# Designing an antibody Fv against the putative nuclease ybcO

The target was the putative nuclease ybcO from Enterobacteria phage 82.

Target sequence: MADLRKAARGRECQVRIPGVCNGNPETSVLAHIRLTGLCGTGTKPPDLIATIACSACHDEIDRRTHFVDAGYAKECALEGMARTQVIWLKEGVIKA

Starting antibody, numbered sequentially along each chain: VH: QITLKESGPTLVKPTQTLTLTCTVSGFSVTEYPVHWIRQPPGKALEWLGVISSEDDKEYNAAFMSRLTITKDNSKNQVVLTMNNMDPVDTATYYCARQELREVILDYWGQGTLVTVSS VL: DIQMTQSPSSLSASVGDRVTITCKASQDIFSDLAWYQQKPGKAPKLLIYDASTRYTGVPDRFSGSGYGTDFTFTISSLQPEDIATYFCQQIRVVPLTFGQGTKLEIK

Nothing was tested at the bench: all structures and effects on binding were a model's predictions.

## Round 1

We began with tyrosine in place of both VH Glu102 and VL Val93. The pair was predicted to destabilize the complex, so the starting antibody remained the working design.

In CDR-H3, the glutamate had rested against target Tyr72, whereas its replacement found no steady partner. The CDR-L3 tyrosine kept target Cys21 and traded Asn22 for Gly23, while its neighbours lost packing against target Pro18 and Gly19. Perhaps the rings were too bulky.

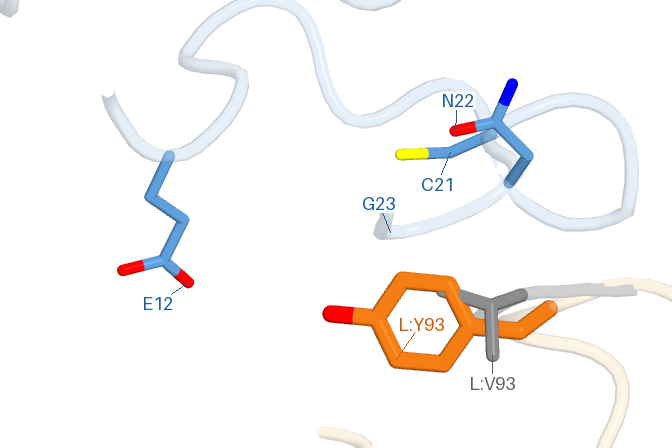
Tyrosine (orange) in place of VL Val93 (gray), with target Glu12, Cys21, Asn22 and Gly23 in blue. Throughout, dashed lines are the polar contacts of just the one model drawn; the text follows the consensus of the predictions, so the two can differ.

## Round 2

Next came lysine in place of both VH Glu54 and VH Glu102. These mutations were predicted to stabilize the complex, and they entered the working design.

VH Lys54, in CDR-H2, still lay against target His66 but lacked the glutamate's hydrogen bond; VH Asp56 now bonded to that histidine's side chain. VH Lys102 kept the contact with target Tyr72. Positive charge may have suited a site containing Asp59, Asp69 and Glu75, although neither lysine formed a salt bridge.

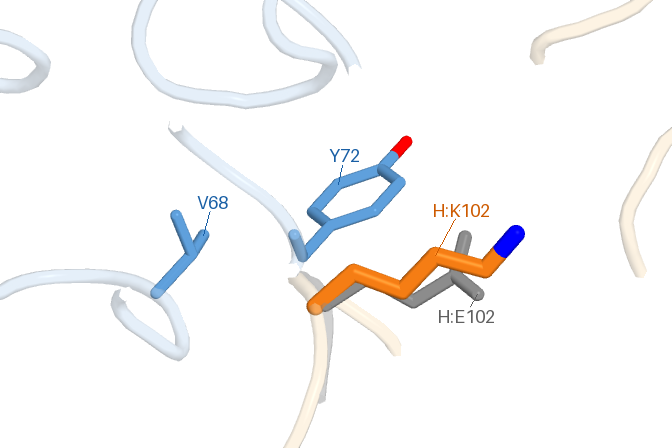
Lysine in place of VH Glu102, with target Val68 and Tyr72.

## Round 3

Arginine in place of VH Glu58, with threonine in place of VL Val94, was predicted to stabilize the complex slightly. Both were carried forward.

The arginine packed against target Phe67 as the glutamate had, and the threonine preserved a backbone hydrogen bond to target Cys21. Elsewhere, VH Arg101 settled against target Asp69. Another charge reversal may have helped, but the two mutations' contributions could not be separated.

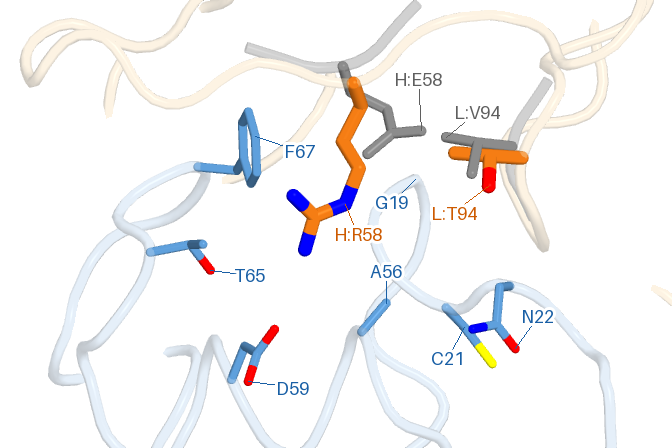
Threonine in place of VL Val94 and arginine in place of VH Glu58, with target residues including Cys21, Asp59 and Phe67.

## Round 4

Within CDR-L3, leucine went in place of VL Ile91 and tryptophan in place of VL Val93. Predicted to destabilize the complex, they were dropped.

The leucine kept isoleucine's backbone bond to target Gly19 but lost its packing against Pro18. Tryptophan, like the earlier tyrosine, exchanged target Asn22 for Gly23, and VL Thr94 lost its backbone bond to target Cys21. A large ring here may have displaced the loop.

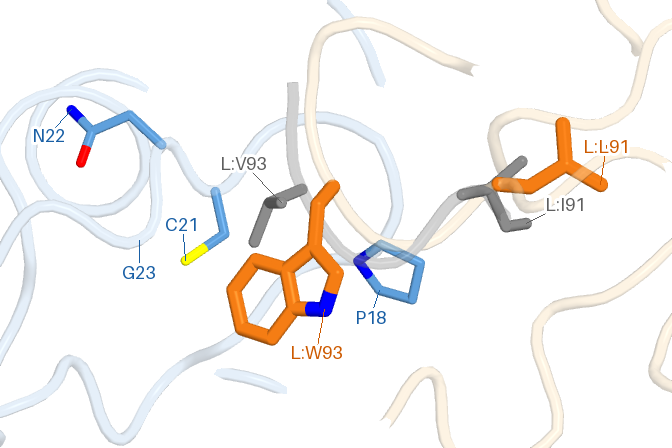
Tryptophan in place of VL Val93 and leucine in place of VL Ile91, with target Pro18, Cys21, Asn22 and Gly23.

## Round 5

With isoleucine in place of VH Val50 and asparagine in place of VH Leu100, predicted stability was about the same, and the working design stood.

Isoleucine met target Phe67 just as valine had, so its extra carbon apparently added little. The leucine had only grazed target Val68 and Asp69, and the asparagine merely brushed Asp69.

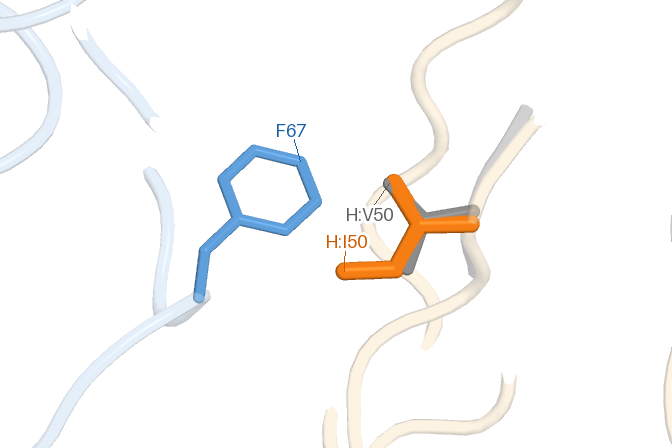
Isoleucine in place of VH Val50, with target Phe67.

## Round 6

Tyrosine in place of VH Arg58 and isoleucine in place of VL Asp32 were predicted to leave the complex about as stable as before. Neither was kept.

Each inherited its predecessor's partner: target Phe67 for the tyrosine, and target Pro18 for the isoleucine in CDR-L1. VH Arg101 swapped its backbone bond to target Asp69 for a salt bridge, while other CDR-H3 packing came and went. Gains and losses may have cancelled.

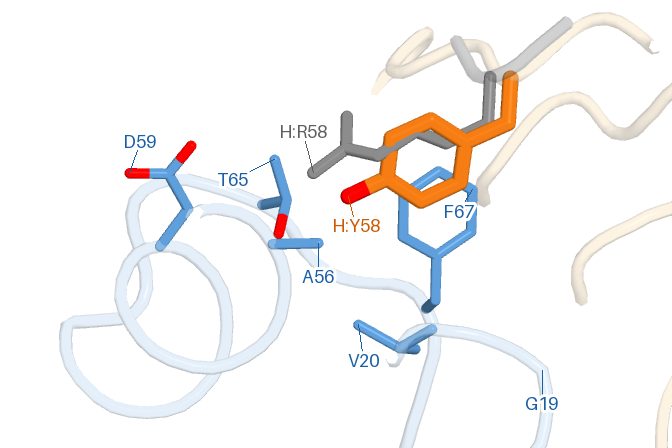
Tyrosine in place of VH Arg58, with target residues including Asp59, Thr65 and Phe67.

## Round 7

This round put asparagine in place of VH Lys54 and serine in place of VL Leu96. The combination was predicted to destabilize the complex and was set aside.

Asparagine added a hydrogen bond to target His66, which lysine had only leaned on. The small serine lost leucine's faint contact with target Gly19, and VL Val93 came away from target Cys21. Either the lysine's charge or the leucine's support of CDR-L3 could have mattered.

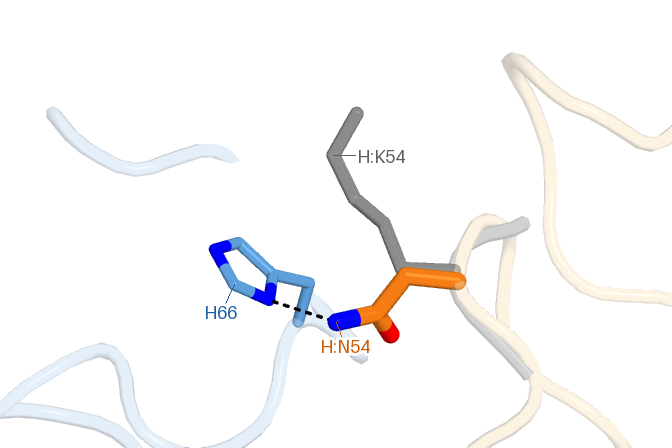
Asparagine in place of VH Lys54, with target His66.

## Round 8

What about lysine in place of VL Arg92 and isoleucine in place of VL Val93? Predicted stability hardly moved, so the working design stayed.

The arginine had packed against target Arg16 despite their shared positive charge. Lysine gave up both the packing and the likely repulsion, only skimming the neighbouring target loop. Isoleucine reached target Gly23 while retaining Cys21 and Asn22, which the aromatic replacements had not managed.

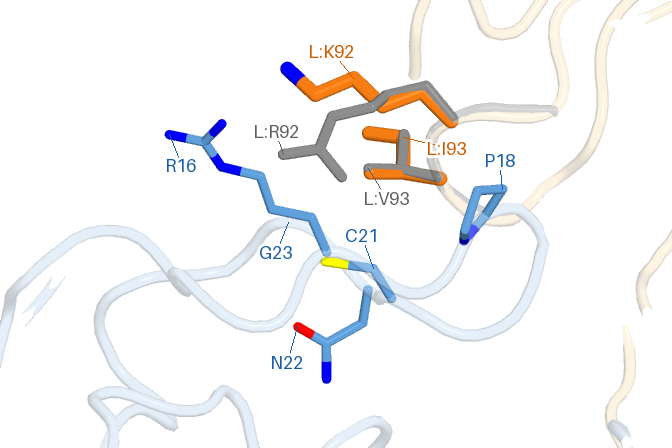
Lysine in place of VL Arg92 and isoleucine in place of VL Val93, with target Arg16, Pro18, Cys21, Asn22 and Gly23.

## Round 9

In CDR-H2, threonine in place of VH Asp56 and valine in place of VH Arg58 were predicted to destabilize the complex. Both were discarded.

The new residues still touched target Phe67, and threonine also kept target Thr65. Missing were the aspartate's hydrogen bonds to the backbone and side chain of target His66, along with VH Arg101's hold on target Asp69. A new bond from VH Ser53 to the histidine's backbone apparently could not compensate.

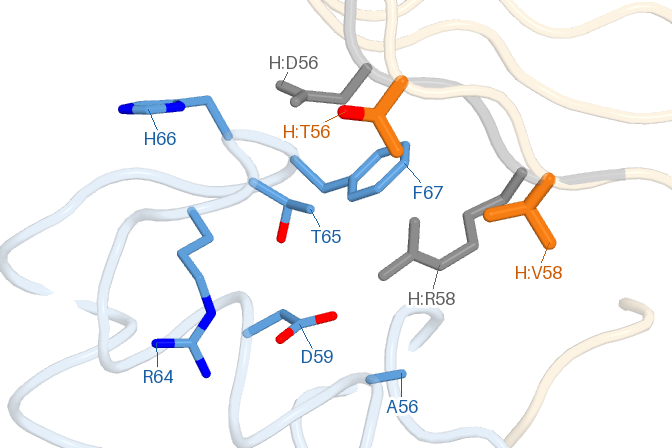
Threonine in place of VH Asp56 and valine in place of VH Arg58, with target residues including Thr65, His66 and Phe67.

## Round 10

Then came asparagine in place of VL Asp32 and phenylalanine in place of VL Tyr55. Together they were predicted to stabilize the complex slightly, and the working design took both.

Asparagine sat against target Pro18 as aspartate had, and neither ring at VL position 55, in CDR-L2, steadily touched the target. The contacts did not explain this small gain.

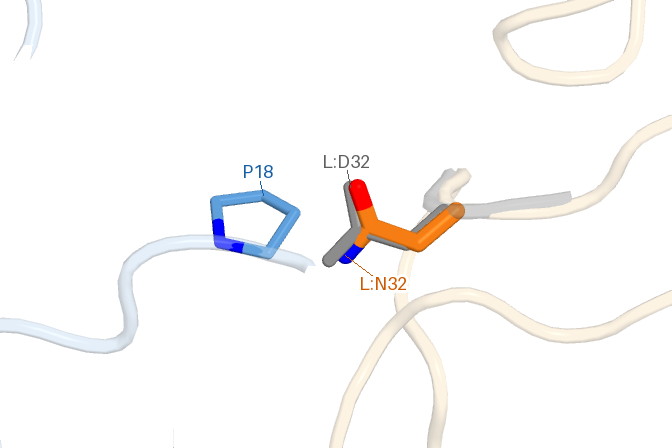
Asparagine in place of VL Asp32, with target Pro18.

## Round 11

Glutamate in place of VH Lys54, paired with isoleucine in place of VH Lys102, was predicted to destabilize the complex. The lysines stayed.

Isoleucine preserved the packing against target Tyr72. Glutamate regained its hydrogen bond to target His66, but VH Asp56 lost its bond to that side chain, reversing the exchange of round 2. The neighbouring acids may have competed for the histidine, or the lost positive charge may have mattered.

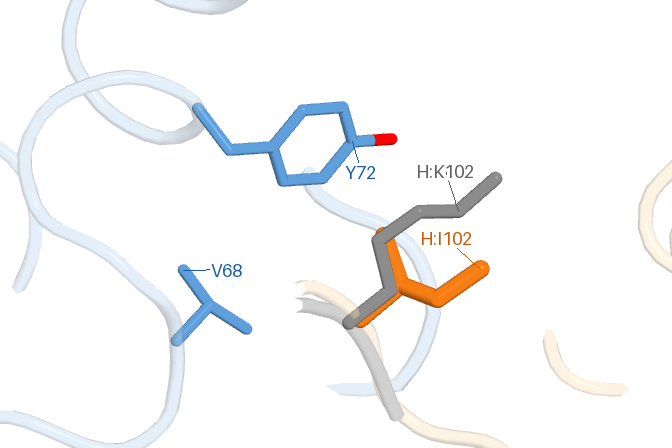
Isoleucine in place of VH Lys102, with target Val68 and Tyr72.

## Round 12

CDR-H3 received valine in place of VH Gln98 and aspartate in place of VH Lys102. The predicted effect on stability was negligible, and neither was adopted.

Glutamine's hydrogen bond to the backbone of target Phe67 disappeared, as did lysine's contact with target Tyr72. Possibly in compensation, VH Leu100 packed against target Val68 and took over the backbone bond to Asp69 from VH Arg101. A positive charge at VH position 102 thus seemed dispensable.

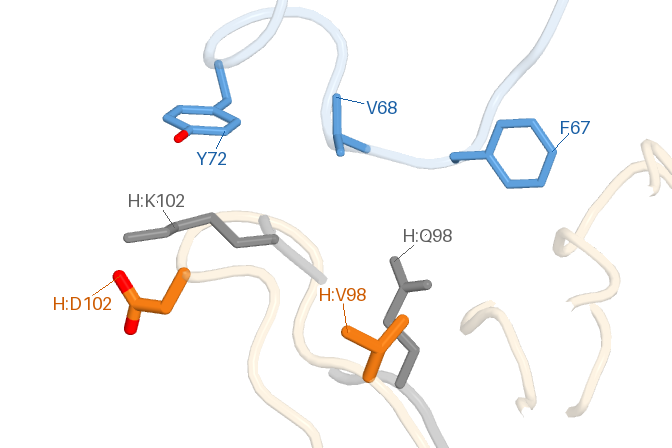
Aspartate in place of VH Lys102 and valine in place of VH Gln98, with target Phe67, Val68 and Tyr72.

## Round 13

Methionine in place of VH Arg101 arrived with asparagine in place of VL Thr94. This pair was predicted to destabilize the complex and went no further.

Methionine still lay against target Asp69 and Tyr72, but lacked arginine's salt bridge to Glu75 and backbone bond to Asp69. Asparagine kept the backbone bond to target Cys21 and added contact with Gly19. Meanwhile, VH Lys102 and VH Val103 lost packing, so the damage could not be pinned on the salt bridge.

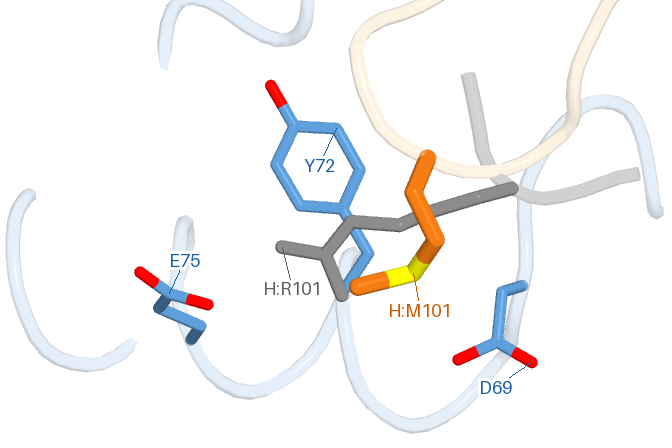
Methionine in place of VH Arg101, with target Asp69, Tyr72 and Glu75.

## Round 14

With valine in place of VH Pro33 and glycine in place of VH Arg101, the complex was predicted to be about equally stable. The working design was unchanged.

The CDR-H1 valine, like the proline, only brushed the target around Phe67. Glycine surrendered arginine's packing and its salt bridge to target Glu75, yet kept the backbone bond to target Asp69. Set beside the methionine result, this suggested that the main chain mattered more here than the side chain.

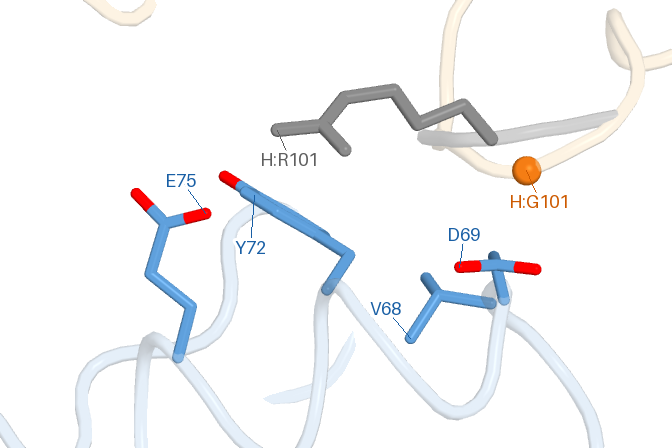
Glycine in place of VH Arg101, with target Val68, Asp69, Tyr72 and Glu75.

## Round 15

Leucine in place of VL Arg92 and phenylalanine in place of VL Thr94 were predicted to destabilize the complex severely, and were rejected.

Leucine left target Arg16 and made a backbone bond to Gly19. Phenylalanine pressed against that same glycine and lost threonine's backbone bond to target Cys21. VH also lost hydrogen bonds to target His66 and Asp69. Plausibly, a bulky ring where the backbones met had shifted the whole interface, though the leucine may have contributed.

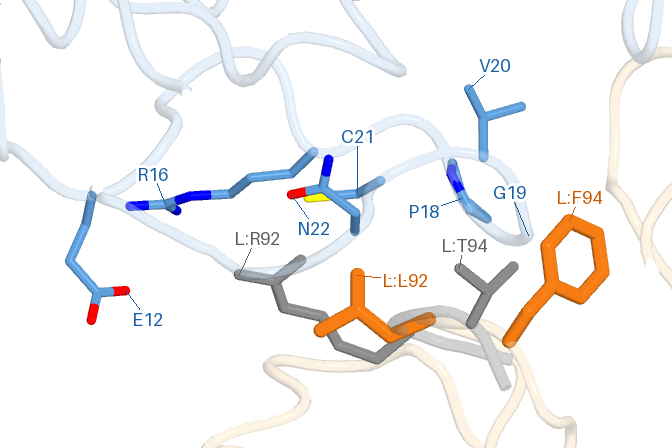
Leucine in place of VL Arg92 and phenylalanine in place of VL Thr94, with target residues including Arg16, Gly19 and Cys21.

## Round 16

Here glutamate in place of VH Lys54 was combined with lysine in place of VL Arg92. The mutations were predicted to destabilize the complex, so neither was retained.

The new lysine exchanged contact with target Arg16 for a salt bridge to target Glu12, ordinarily a favorable trade. The glutamate again bonded to target His66 at the expense of VH Asp56. That echo of round 11 made it the likelier cause.

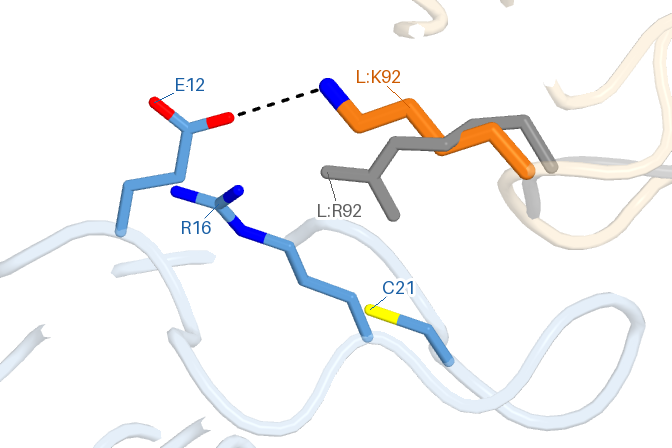
Lysine in place of VL Arg92, with target Glu12, Arg16 and Cys21.

## Round 17

Two aromatic mutations followed: tyrosine in place of VH Asp56 and phenylalanine in place of VL Asn32. They were predicted to destabilize the complex and were left out.

Phenylalanine kept asparagine's contact with target Pro18. Tyrosine spread across the target from Arg64 to Phe67 but made none of aspartate's hydrogen bonds to His66. As in round 9, packing seemed a poor substitute for those bonds.

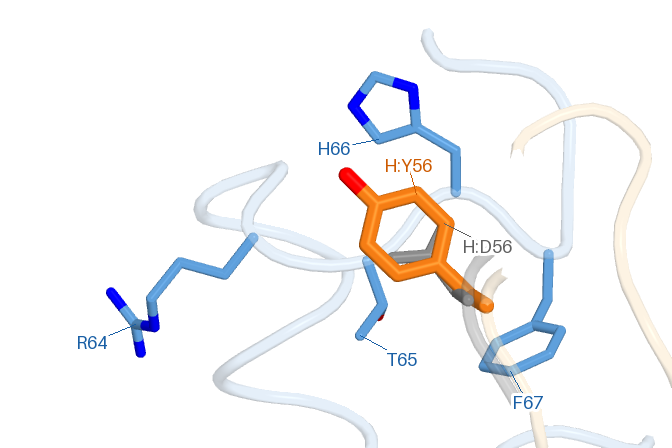
Tyrosine in place of VH Asp56, with target Arg64, Thr65, His66 and Phe67.

## Round 18

Aspartate in place of VL Asn32, together with lysine in place of VL Arg92, left predicted stability essentially level. The working design held.

Aspartate maintained the packing against target Pro18, and lysine again left target Arg16 to pair with Glu12. That salt bridge brought no evident net benefit. Since the lysine had now appeared in two neutral pairs, the loss in round 16 pointed more firmly to VH Glu54.

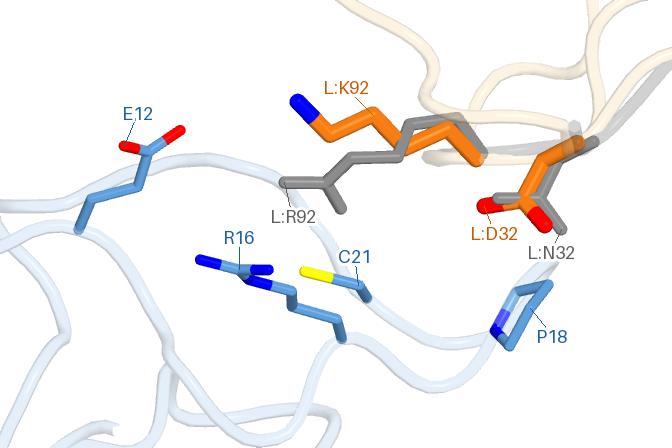
Lysine in place of VL Arg92 and aspartate in place of VL Asn32, with target Glu12, Arg16, Pro18 and Cys21.

## What this target wanted from a binder

The best design overall emerged from round 10, and its complex was confidently modelled and predicted to be far more stable than the starting one. It carried Lys54, Arg58 and Lys102 in VH, and Asn32, Phe55 and Thr94 in VL.

Final sequence: VH: QITLKESGPTLVKPTQTLTLTCTVSGFSVTEYPVHWIRQPPGKALEWLGVISSKDDKRYNAAFMSRLTITKDNSKNQVVLTMNNMDPVDTATYYCARQELRKVILDYWGQGTLVTVSS VL: DIQMTQSPSSLSASVGDRVTITCKASQDIFSNLAWYQQKPGKAPKLLIYDASTRFTGVPDRFSGSGYGTDFTFTISSLQPEDIATYFCQQIRVTPLTFGQGTKLEIK

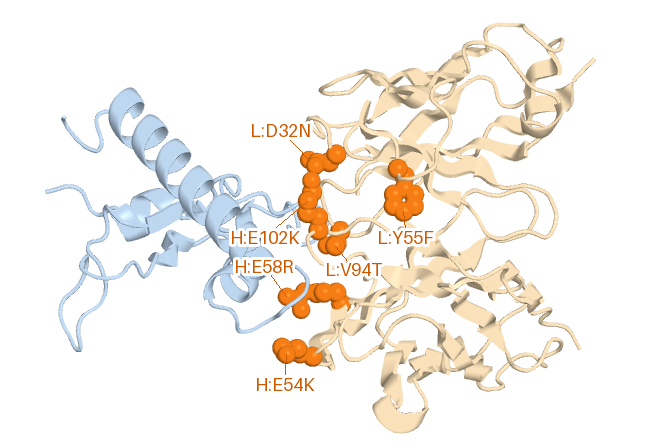
The whole final complex, with the target pale blue, the antibody pale orange and side chains that differ from the start as orange spheres.

Because mutations came in pairs, lessons about single positions remained inferences. Around target His66 and Phe67, the predictions favored a hydrogen-bonding aspartate at VH 56, with lysine rather than glutamate or asparagine at VH 54. VH Val50, Ser52 and Arg58 surrounded the target's phenylalanine, and in the final model the arginine also formed a salt bridge with target Asp59. In CDR-H3, a polar link to target Asp69, usually through the backbone, seemed more useful than the charges at VH 101 and 102.

Along the target loop from Arg16 to Gly23, the predictions favored close backbone pairing: VL Ile91 with target Gly19, and a compact residue such as VL Thr94 with target Cys21. Valine or isoleucine suited VL 93, and arginine or lysine suited VL 92.

They disfavored aromatic rings at VL 93, VL 94 and VH 56, where new packing came with the loss of existing contacts. Above all, they favored modest side chains that preserved the hydrogen bonds to both target loops.